# Reading a nanobody interface on a MarR family regulator

Target, a MarR family winged helix-turn-helix transcriptional regulator from uncultured Megasphaera sp.: MDHLQAGHFFGIINRRSQAFITWACQAWNLSYSEYITLMALYQNDGCSQNDLCASLQSDKAMTARNVKLLEEKGFVRREQSGADKRFKYLSLTDQALAVQGKLESILKSWTDCVSRGIDEATLAKALSIMQLVADNAVHSDFALVWPEGREQHEK

Starting nanobody: QVQLQESGGGLVMTGGSLRLSCAVSGRTIDGYAMAWFRQAPGKEREFVSGMFASGDTTYSADSVKDRFTISRDKTKNTVYLQMNSLKPEDTAVYYCAANFLFFNPRNVKPETFDYWGQGTQVTVSS

A model of the two together, with the target as the first chain:
């Protein structure tokens, strides 16, 4: 595997995806980060903010900011658990549910574009491979991946 | 590759309790949504209880929400189902299931879970 090419292609896909979504989401007054956060909520409705952060594999401060912005824009509300007033879960509003199909179609349009010319069976296999790669990344231990870096971080 | 192995099933009297275990191997349970399903003879597999990927929030089917509790132990890489106040209608094969990152309790279906255990029998007698 050519590690320089793999990193380069991954970087191109990420940057172009962000550019398209940013452009397409202007009509809903949503940033890229807000859009990605909302898409994760459509797949995790009723989760806590920590659950959402885990699903996104994102930093807690960024997740909290995006949730607050989505709440202010009427897509999400915080609800308290009856048993623990400190615990809050995130619910999609009727506004968010009403536009779910349109917002999801933005991502579908992009994935259709970048997957053009690839048959359905090959795409399904590619998706399962990407899930394995993502799983390896999520479960990585940086100090085991690059032991020399451990010495740099331990003073 | 995630592998799931249930244990703790058996015969129990009405009103009794059981604790099922789901040992997870191949990956840590961090980043996986975990769920229990059950299948009674002649019935479809149905959702019992689930846990979001961080372990912070759980959701249980209405028929069991006051009696069954899903939990996990990260150090043992194991998910549990505590079943209290058991009834004959709880008799079923209980399956542990896992999905990477996502759990949507609004529409829980078996086909959204990629990994399954082989099941453990729970029989509740009168």
């Amino acid at each position: 595997m050519d590690h320089l090419q793999a990193g380069h292609f991954f970087g191109i896909i990420n940057r172009r995806s962000q550019a398209f979504i940013t452009w397409a989401c202007q009509a809903w007054n949503l940033s890229y980060s807000e859009y990605i956060t909302l898409m994760a909520l459509y797949q995790n409705d009723g989760c806590s903010q920590n659950d959402l952060c885990a699903s996104l594999q994102s930093d807690k401060a960024m997740t909290a900011r995006n949730v607050k912005l989505l709440e202010e824009k009427g897509f999400v509300r915080r609800e308290q658990s009856g048993a623990d007033k400190r615990f809050k879960y995130l619910s999609l509003t009727d506004q968010a549910l009403a536009v779910q199909g349109k917002l999801e179609s933005i991502l579908k349009s992009w994935t259709d574009c970048v997957s053009r010319g690839i048959d359905e069976a090959t795409l399904a296999k590619a998706l399962s491979i990407m899930q394995l790669v993502a799983d390896n990344a999520v479960h990585s231990d940086f100090a085991l991946v690059w032991p020399e870096g451990r010495e740099q971080h331990e003073k | 590759q995630v592998q799931l192995q249930e244990s703790g099933g058996g015969l129990v009297m009405t009103g009794g309790s059981l604790r099922l275990s789901c040992a997870v191997s191949g990956r840590t349970i961090d980043g996986y949504a975990m769920a229990w399903f059950r299948q009674a003879p002649g019935k479809e597999r149905e959702f019992v209880s689930g846990m979001f990927a961080s372990g912070d929030t759980t959701y249980s089917a209405d028929s069991v929400k006051d009696r069954f509790t899903i939990s996990r132990d990260k150090t043992k890489n194991t998910v549990y189902l505590q079943m209290n106040s058991l009834k004959p209608e709880d008799t079923a094969v209980y399956y542990c299931a896992a999905n990477f990152l996502f759990f949507n309790p609004r529409n829980v279906k078996p086909e959204t879970f990629d990994y399954w255990g082989q099941g453990t029998q729970v029989t509740v007698s009168s």

The site has two parts. The target stretch from Q43 to S55, a loop flanked by helices, faces the binder's CDR2 and CDR3, with target F87 and Y89 nearby. The target helix from Q131 to H139 faces CDR1 and some of CDR3.

Residues are numbered sequentially along each chain, without an antibody scheme. All structures are predictions, and every outcome is computed from them rather than measured. Each candidate is made from the running best and compared with it.

## CDR2 and the far helix

The first candidate, T57M, is predicted to strengthen binding. In CDR2, threonine hydrogen-bonds to target D51 and the S48 backbone, and touches F87. Methionine keeps only a backbone bond to D51 but lies against target C47, S48, F87 and Y89. A long, flexible, nonpolar side chain seems to suit this partly aromatic patch, and T57M becomes the running best.

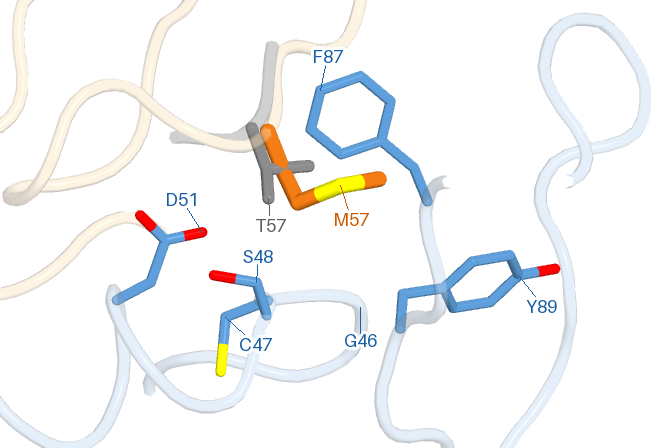
T57M near target C47, S48, D51, F87 and Y89, with the old side chain gray, the new one orange and target residues blue. Each close-up shows one of several predicted models, with close polar atoms joined by dashes; some don't hold up in repeat predictions, and the text doesn't count them.

With Y32A in CDR1, computed binding goes down sharply. The tyrosine hydrogen-bonds to target D135 and rests against D135 and H139. Alanine offers neither ring nor hydroxyl, and the complex can no longer be modelled reliably, which suggests that Y32 anchors the binder on this helix.

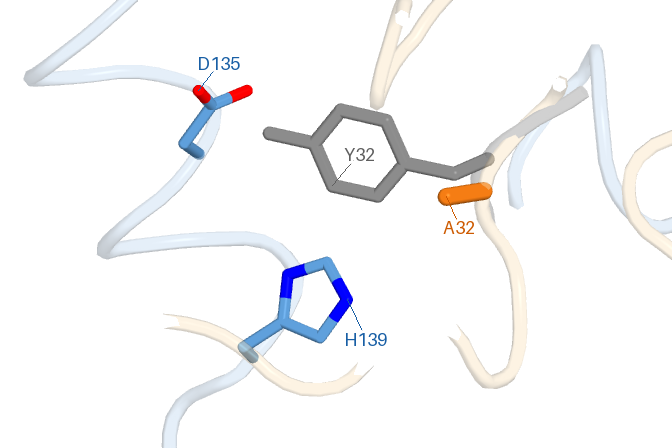
Y32A beside target D135 and H139.

G55V+F100N scores far below the running best. Binder G55 only grazes target D51, while F100 in CDR3 covers target Q131, A134, D135 and V138. No dependable placement emerges for the variant. Valine may crowd CDR2, or the small, polar asparagine may leave the helix uncovered; the pair cannot tell us which.

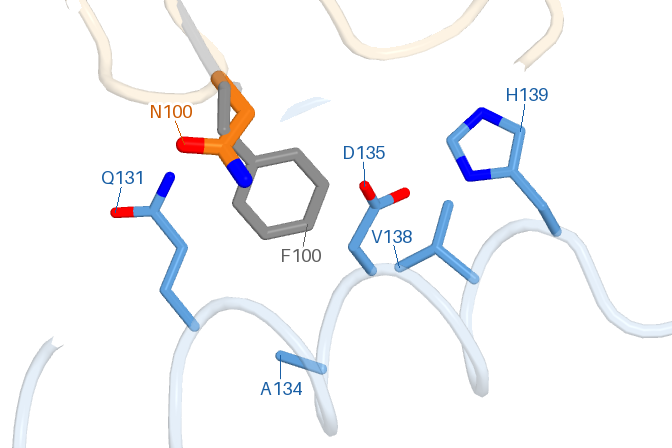
F100N, laid onto the earlier design's pose, with target Q131, A134, D135, V138 and H139.

## Around target Q43 to D51

S54G+F103W is expected to help. Binder G54 gives up serine's side-chain contacts with target N50 and D51 but keeps a backbone bond to D51. In CDR3, W103 retains the backbone bond to target N44 and adds one to the Q43 backbone. Binder G55 now also bonds to D51, and Y59 to the target G46 backbone. The loops may be settling into a closer fit, though neither mutation can take the credit alone. Both carry forward.

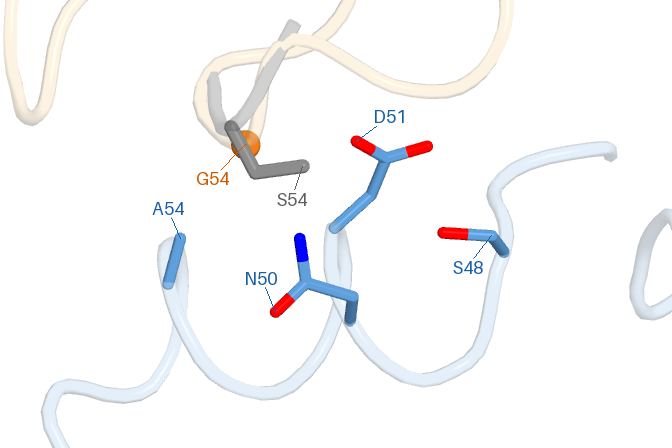
S54G among target S48, N50, D51 and A54.

F52Y+W103L leaves computed binding about level. Binder Y52 keeps phenylalanine's contacts with target N44, G46, C47 and D51, and adds a hydrogen bond to the D45 backbone. L103 holds the bond to N44 but loses the one to Q43, and binder Y59 leaves G46. Gains and losses may cancel, and the running best stands.

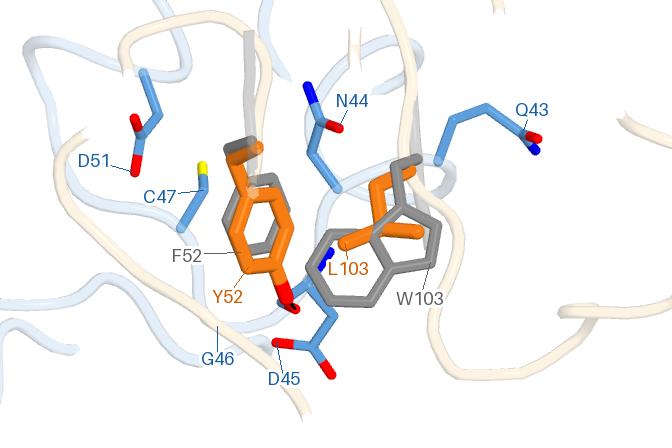
F52Y+W103L along target Q43 to C47 and D51.

Y59F+R106F is predicted to bind far worse. Both phenylalanines still touch their target partners, G46 and D45 respectively. However, binder position 59 loses its hydrogen bond to the G46 backbone, and position 106 its salt bridge to D45. Nonpolar contact appears a poor substitute on this polar loop, although the two losses cannot be separated.

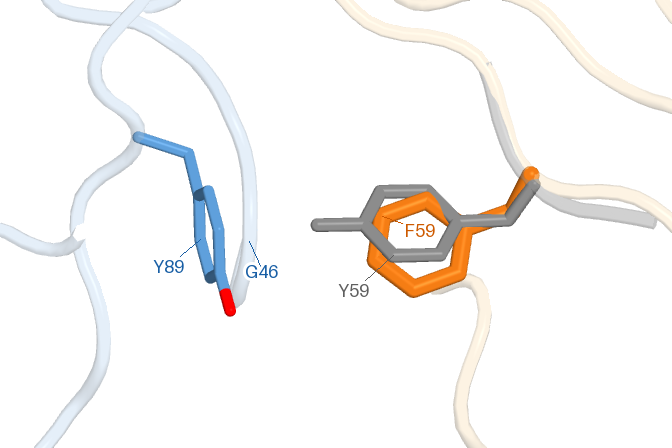
Y59F near target G46 and Y89.

T28R+Y59W scores about even with the running best and is not kept. In CDR1, R28 preserves the backbone bond to target H139 and leans against that residue. Binder W59 still bonds to the target G46 backbone, presumably through its ring NH, and also reaches Y89. Extra contact brings no evident gain here.

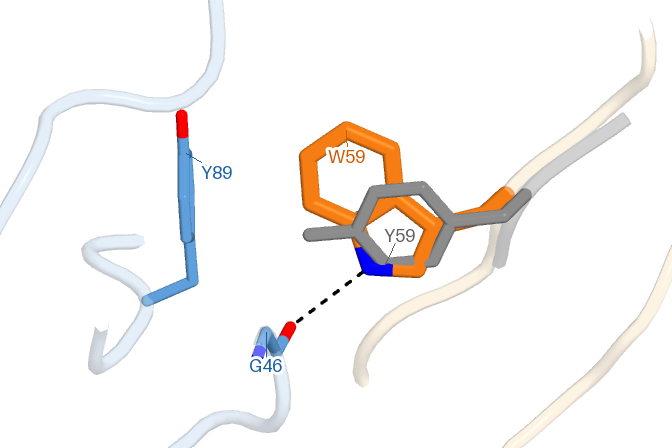
Y59W near target G46 and Y89.

Computed binding goes up with N99Q+P105R, both in CDR3. Position 99 has no lasting target contact either way. Proline at 105 only brushes target D45, whereas arginine forms a salt bridge with it and hydrogen-bonds to its backbone. A second positive charge beside this aspartate, joining binder R106, is the likeliest explanation, though an indirect effect of Q99 remains possible. This is the new running best.

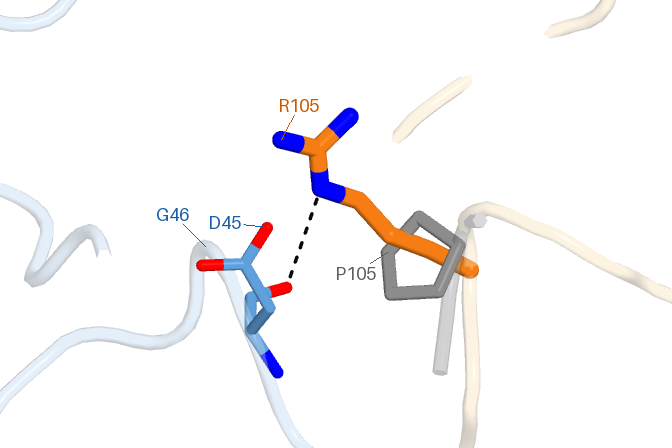
P105R beside target D45 and G46.

## CDR1 and the neighbouring loops

D30G makes no appreciable difference to computed binding. Binder position 30 bonds to target H139 through its backbone, which glycine does just as well. The acidic side chain seems dispensable, but the running best keeps it.

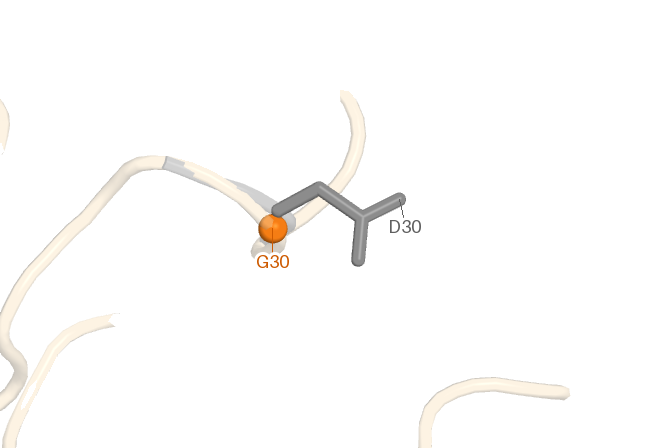
D30G, with no target residue close enough to be drawn.

Y59L+F102M is predicted to weaken binding greatly. Leucine loses both the bond and the contact that binder Y59 makes with target G46. In CDR3, F102 sits against target A40, Q43 and S55, whereas methionine merely skims N44 and S55. Binder R105 also loses its salt bridge to D45. Two rings go at once, and either may matter.

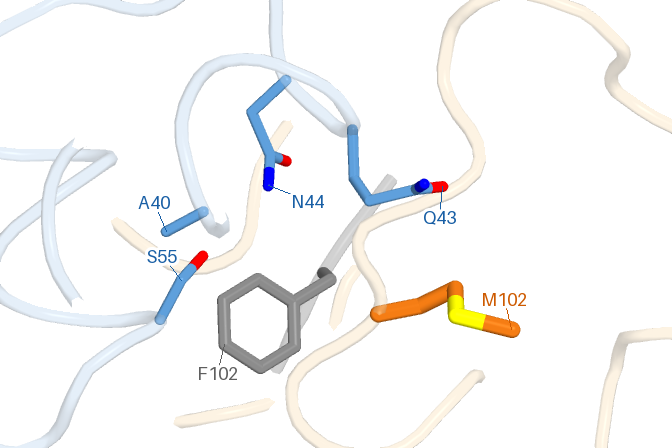
F102M among target A40, Q43, N44 and S55.

Y32H+D56N is expected to hurt badly. The shorter histidine scarcely reaches target D135 and H139, losing the tyrosine's hydrogen bond. Binder D56 sits near target D51, so removing its charge might look attractive. Yet asparagine, while still bonding to S48 and D51, loses the bond to N50 and the close fit against S48, N50 and F87. Any relief of repulsion is apparently outweighed.

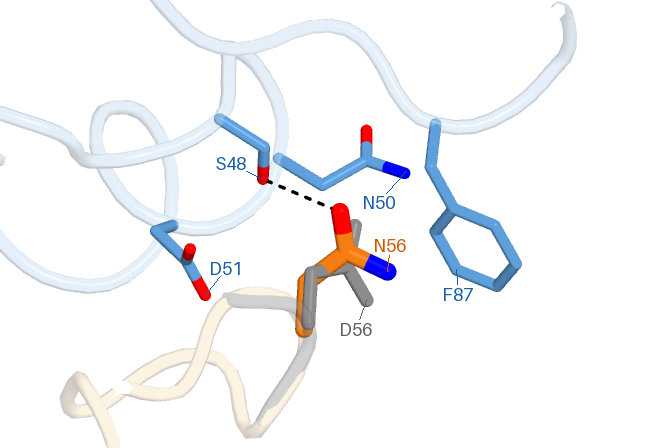
D56N among target S48, N50, D51 and F87.

## The CDR2 turn and target D45

For G54R+D56G, computed binding drops steeply. Binder R54 touches target A54 but forfeits glycine's backbone bonds to N50 and D51. Binder G56 has no side chain to bond with target S48 and N50. CDR1 also loses backbone bonds to H139, so the disturbance seems to spread across the site.

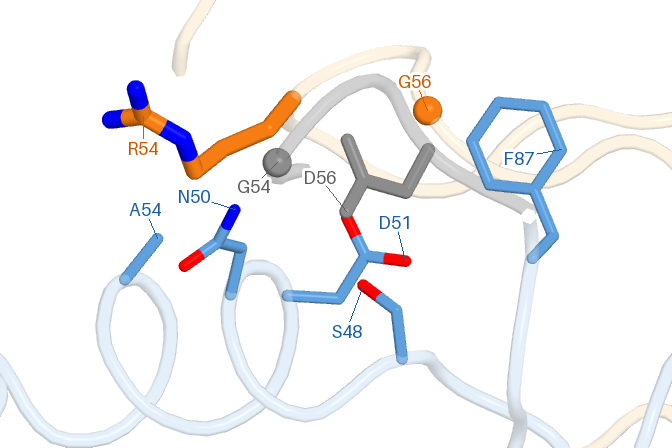
G54R+D56G near target S48, N50, D51, A54 and F87.

R106K+Y115F is predicted to bind about as well as the running best, which stays. Lysine preserves the salt bridge to target D45, though binder R105 loses its own. Binder Y115 lies at the fringe, near target L132 and D135, and phenylalanine makes no consistent contact. Position 106 appears to accept either positive side chain.

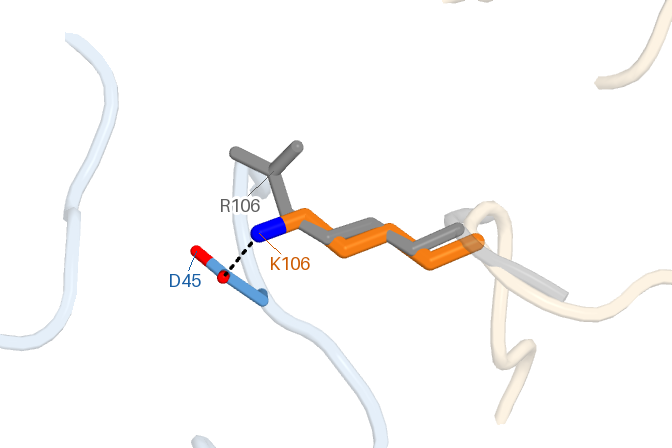
R106K beside target D45.

G55T scores far below the running best. Binder G55 makes a backbone bond to target D51, and with threonine the model finds no trustworthy binding arrangement. This turn probably needs glycine's small size or unusual backbone angles. Since this mutation acts alone, G55V could have been enough to explain the earlier loss with G55V+F100N.

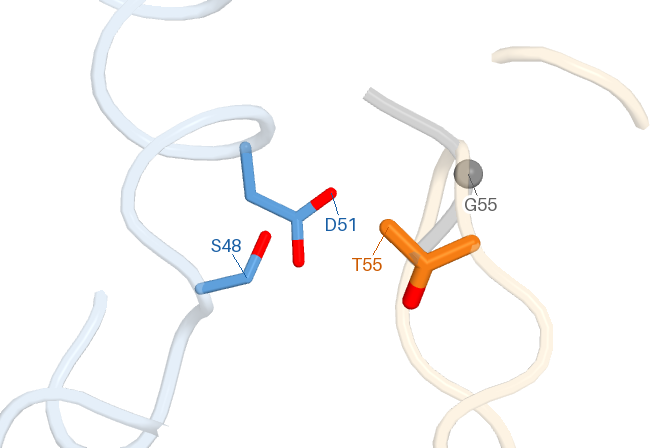
G55T near target S48 and D51.

F52T+G55R is likewise expected to hurt severely, and its placement is too uncertain to describe. Threonine removes the binder ring that spans target N44, G46, C47 and D51. Arginine might seem a good partner for D51, but it replaces the sensitive G55, so the result says little about position 52 itself.

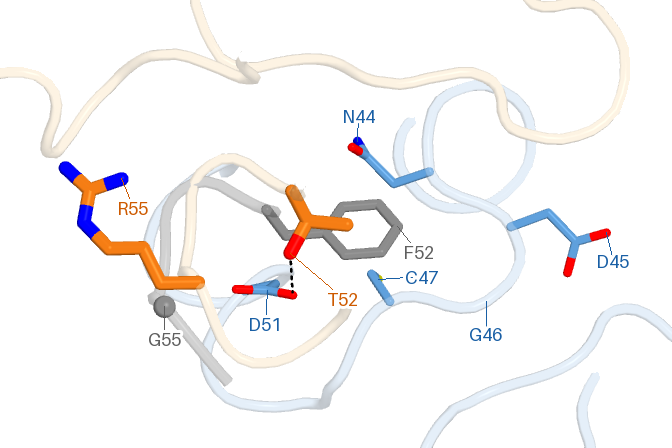
F52T+G55R along target N44 to C47 and D51.

With G31D+D56I, computed binding falls a long way. In CDR1, D31 turns a marginal contact into hydrogen bonds with target Q57 and H139, but binder T28, D30 and Y32 lose their hold on H139. Binder I56 lies against target S48, D51 and F87, yet cannot make aspartate's side-chain bonds to S48 and N50. The new contacts apparently fail to repay those displaced.

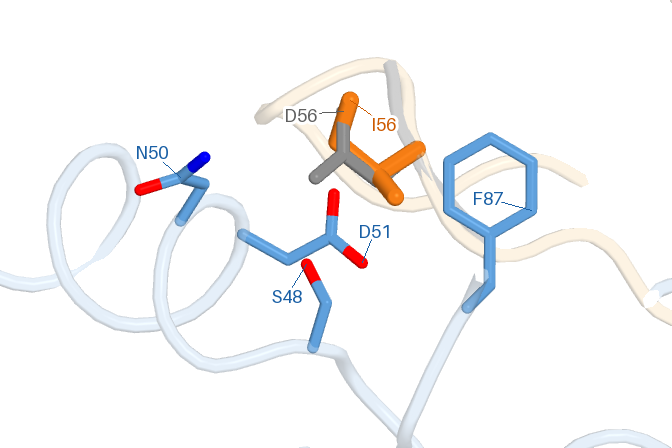
D56I among target S48, N50, D51 and F87.

## Either side of the target loop

W103P is predicted to weaken binding. Proline keeps the backbone bond to target N44 and presses against it, so local contacts do not explain the loss. Elsewhere, binder Y59 leaves target G46 and T28 loses its bond to H139. Proline's rigidity may reshape CDR3 and shift the binder.

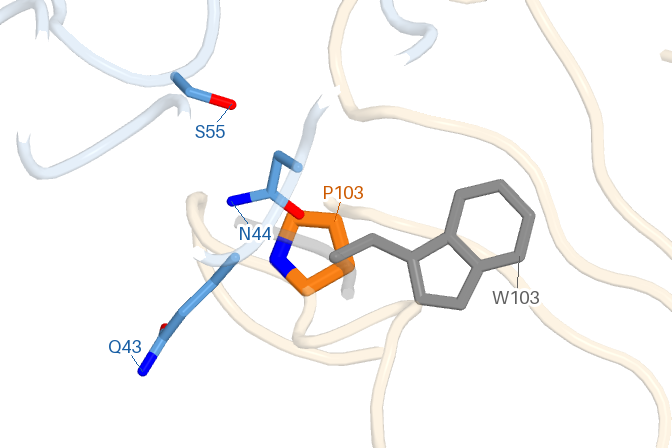
W103P near target Q43, N44 and S55.

Y59L on its own is predicted to bind worse. Leucine neither bonds to nor stays against target G46, which supports a preference for a hydrogen-bonding ring at this binder position. The drop is smaller than for Y59L+F102M, implying that F102M adds a cost of its own.

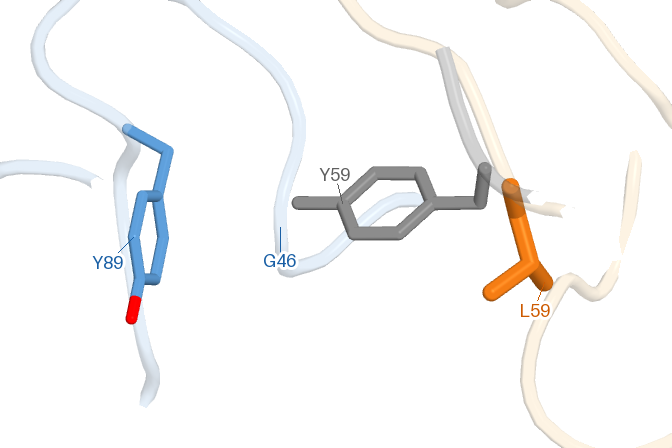
Y59L near target G46 and Y89.

## What the target wants

The best design overall carries S54G+T57M+N99Q+F103W+P105R. It is predicted to bind far better than the start, with a confidently modelled interface.

Final nanobody: QVQLQESGGGLVMTGGSLRLSCAVSGRTIDGYAMAWFRQAPGKEREFVSGMFAGGDMTYSADSVKDRFTISRDKTKNTVYLQMNSLKPEDTAVYYCAAQFLFWNRRNVKPETFDYWGQGTQVTVSS

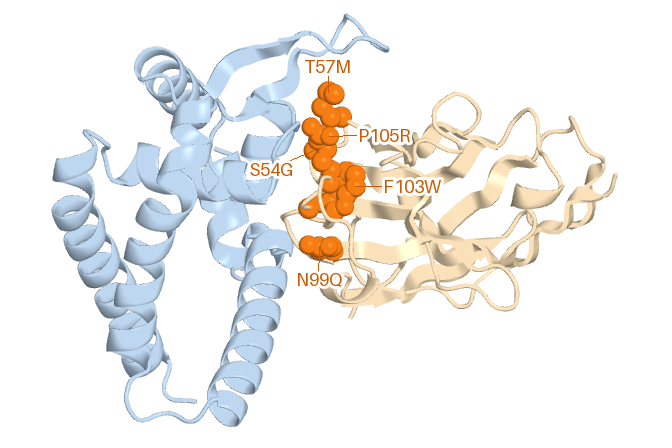
The final complex, with the target pale blue, the binder pale orange and side chains that differ from the start as orange spheres.

Along target G46 to D51, the predictions favor a compact CDR2 turn, with glycine at binder 55 and probably 54. They favor methionine at 57 against target F87 and Y89, and a ring that donates a hydrogen bond at 59. Aspartate at 56 looks worth keeping for target S48 and N50, though it is only ever changed alongside another position.

At target D45, they favor positive side chains at binder 105 and 106. On the Q131 to H139 helix, they favor tyrosine at 32, supported by the untested salt bridge from binder R27 to target D135. The rings at binder 52, 100 and 102 cover target surface, with the clearest evidence for F102.

Binder positions 28, 30 and 115 appear tolerant. The predictions argue against a side chain at 55, a smaller residue at 32, leucine at 59, proline at 103, and trading the interface's hydrogen bonds and salt bridges for nonpolar contact at 56, 59 or 106.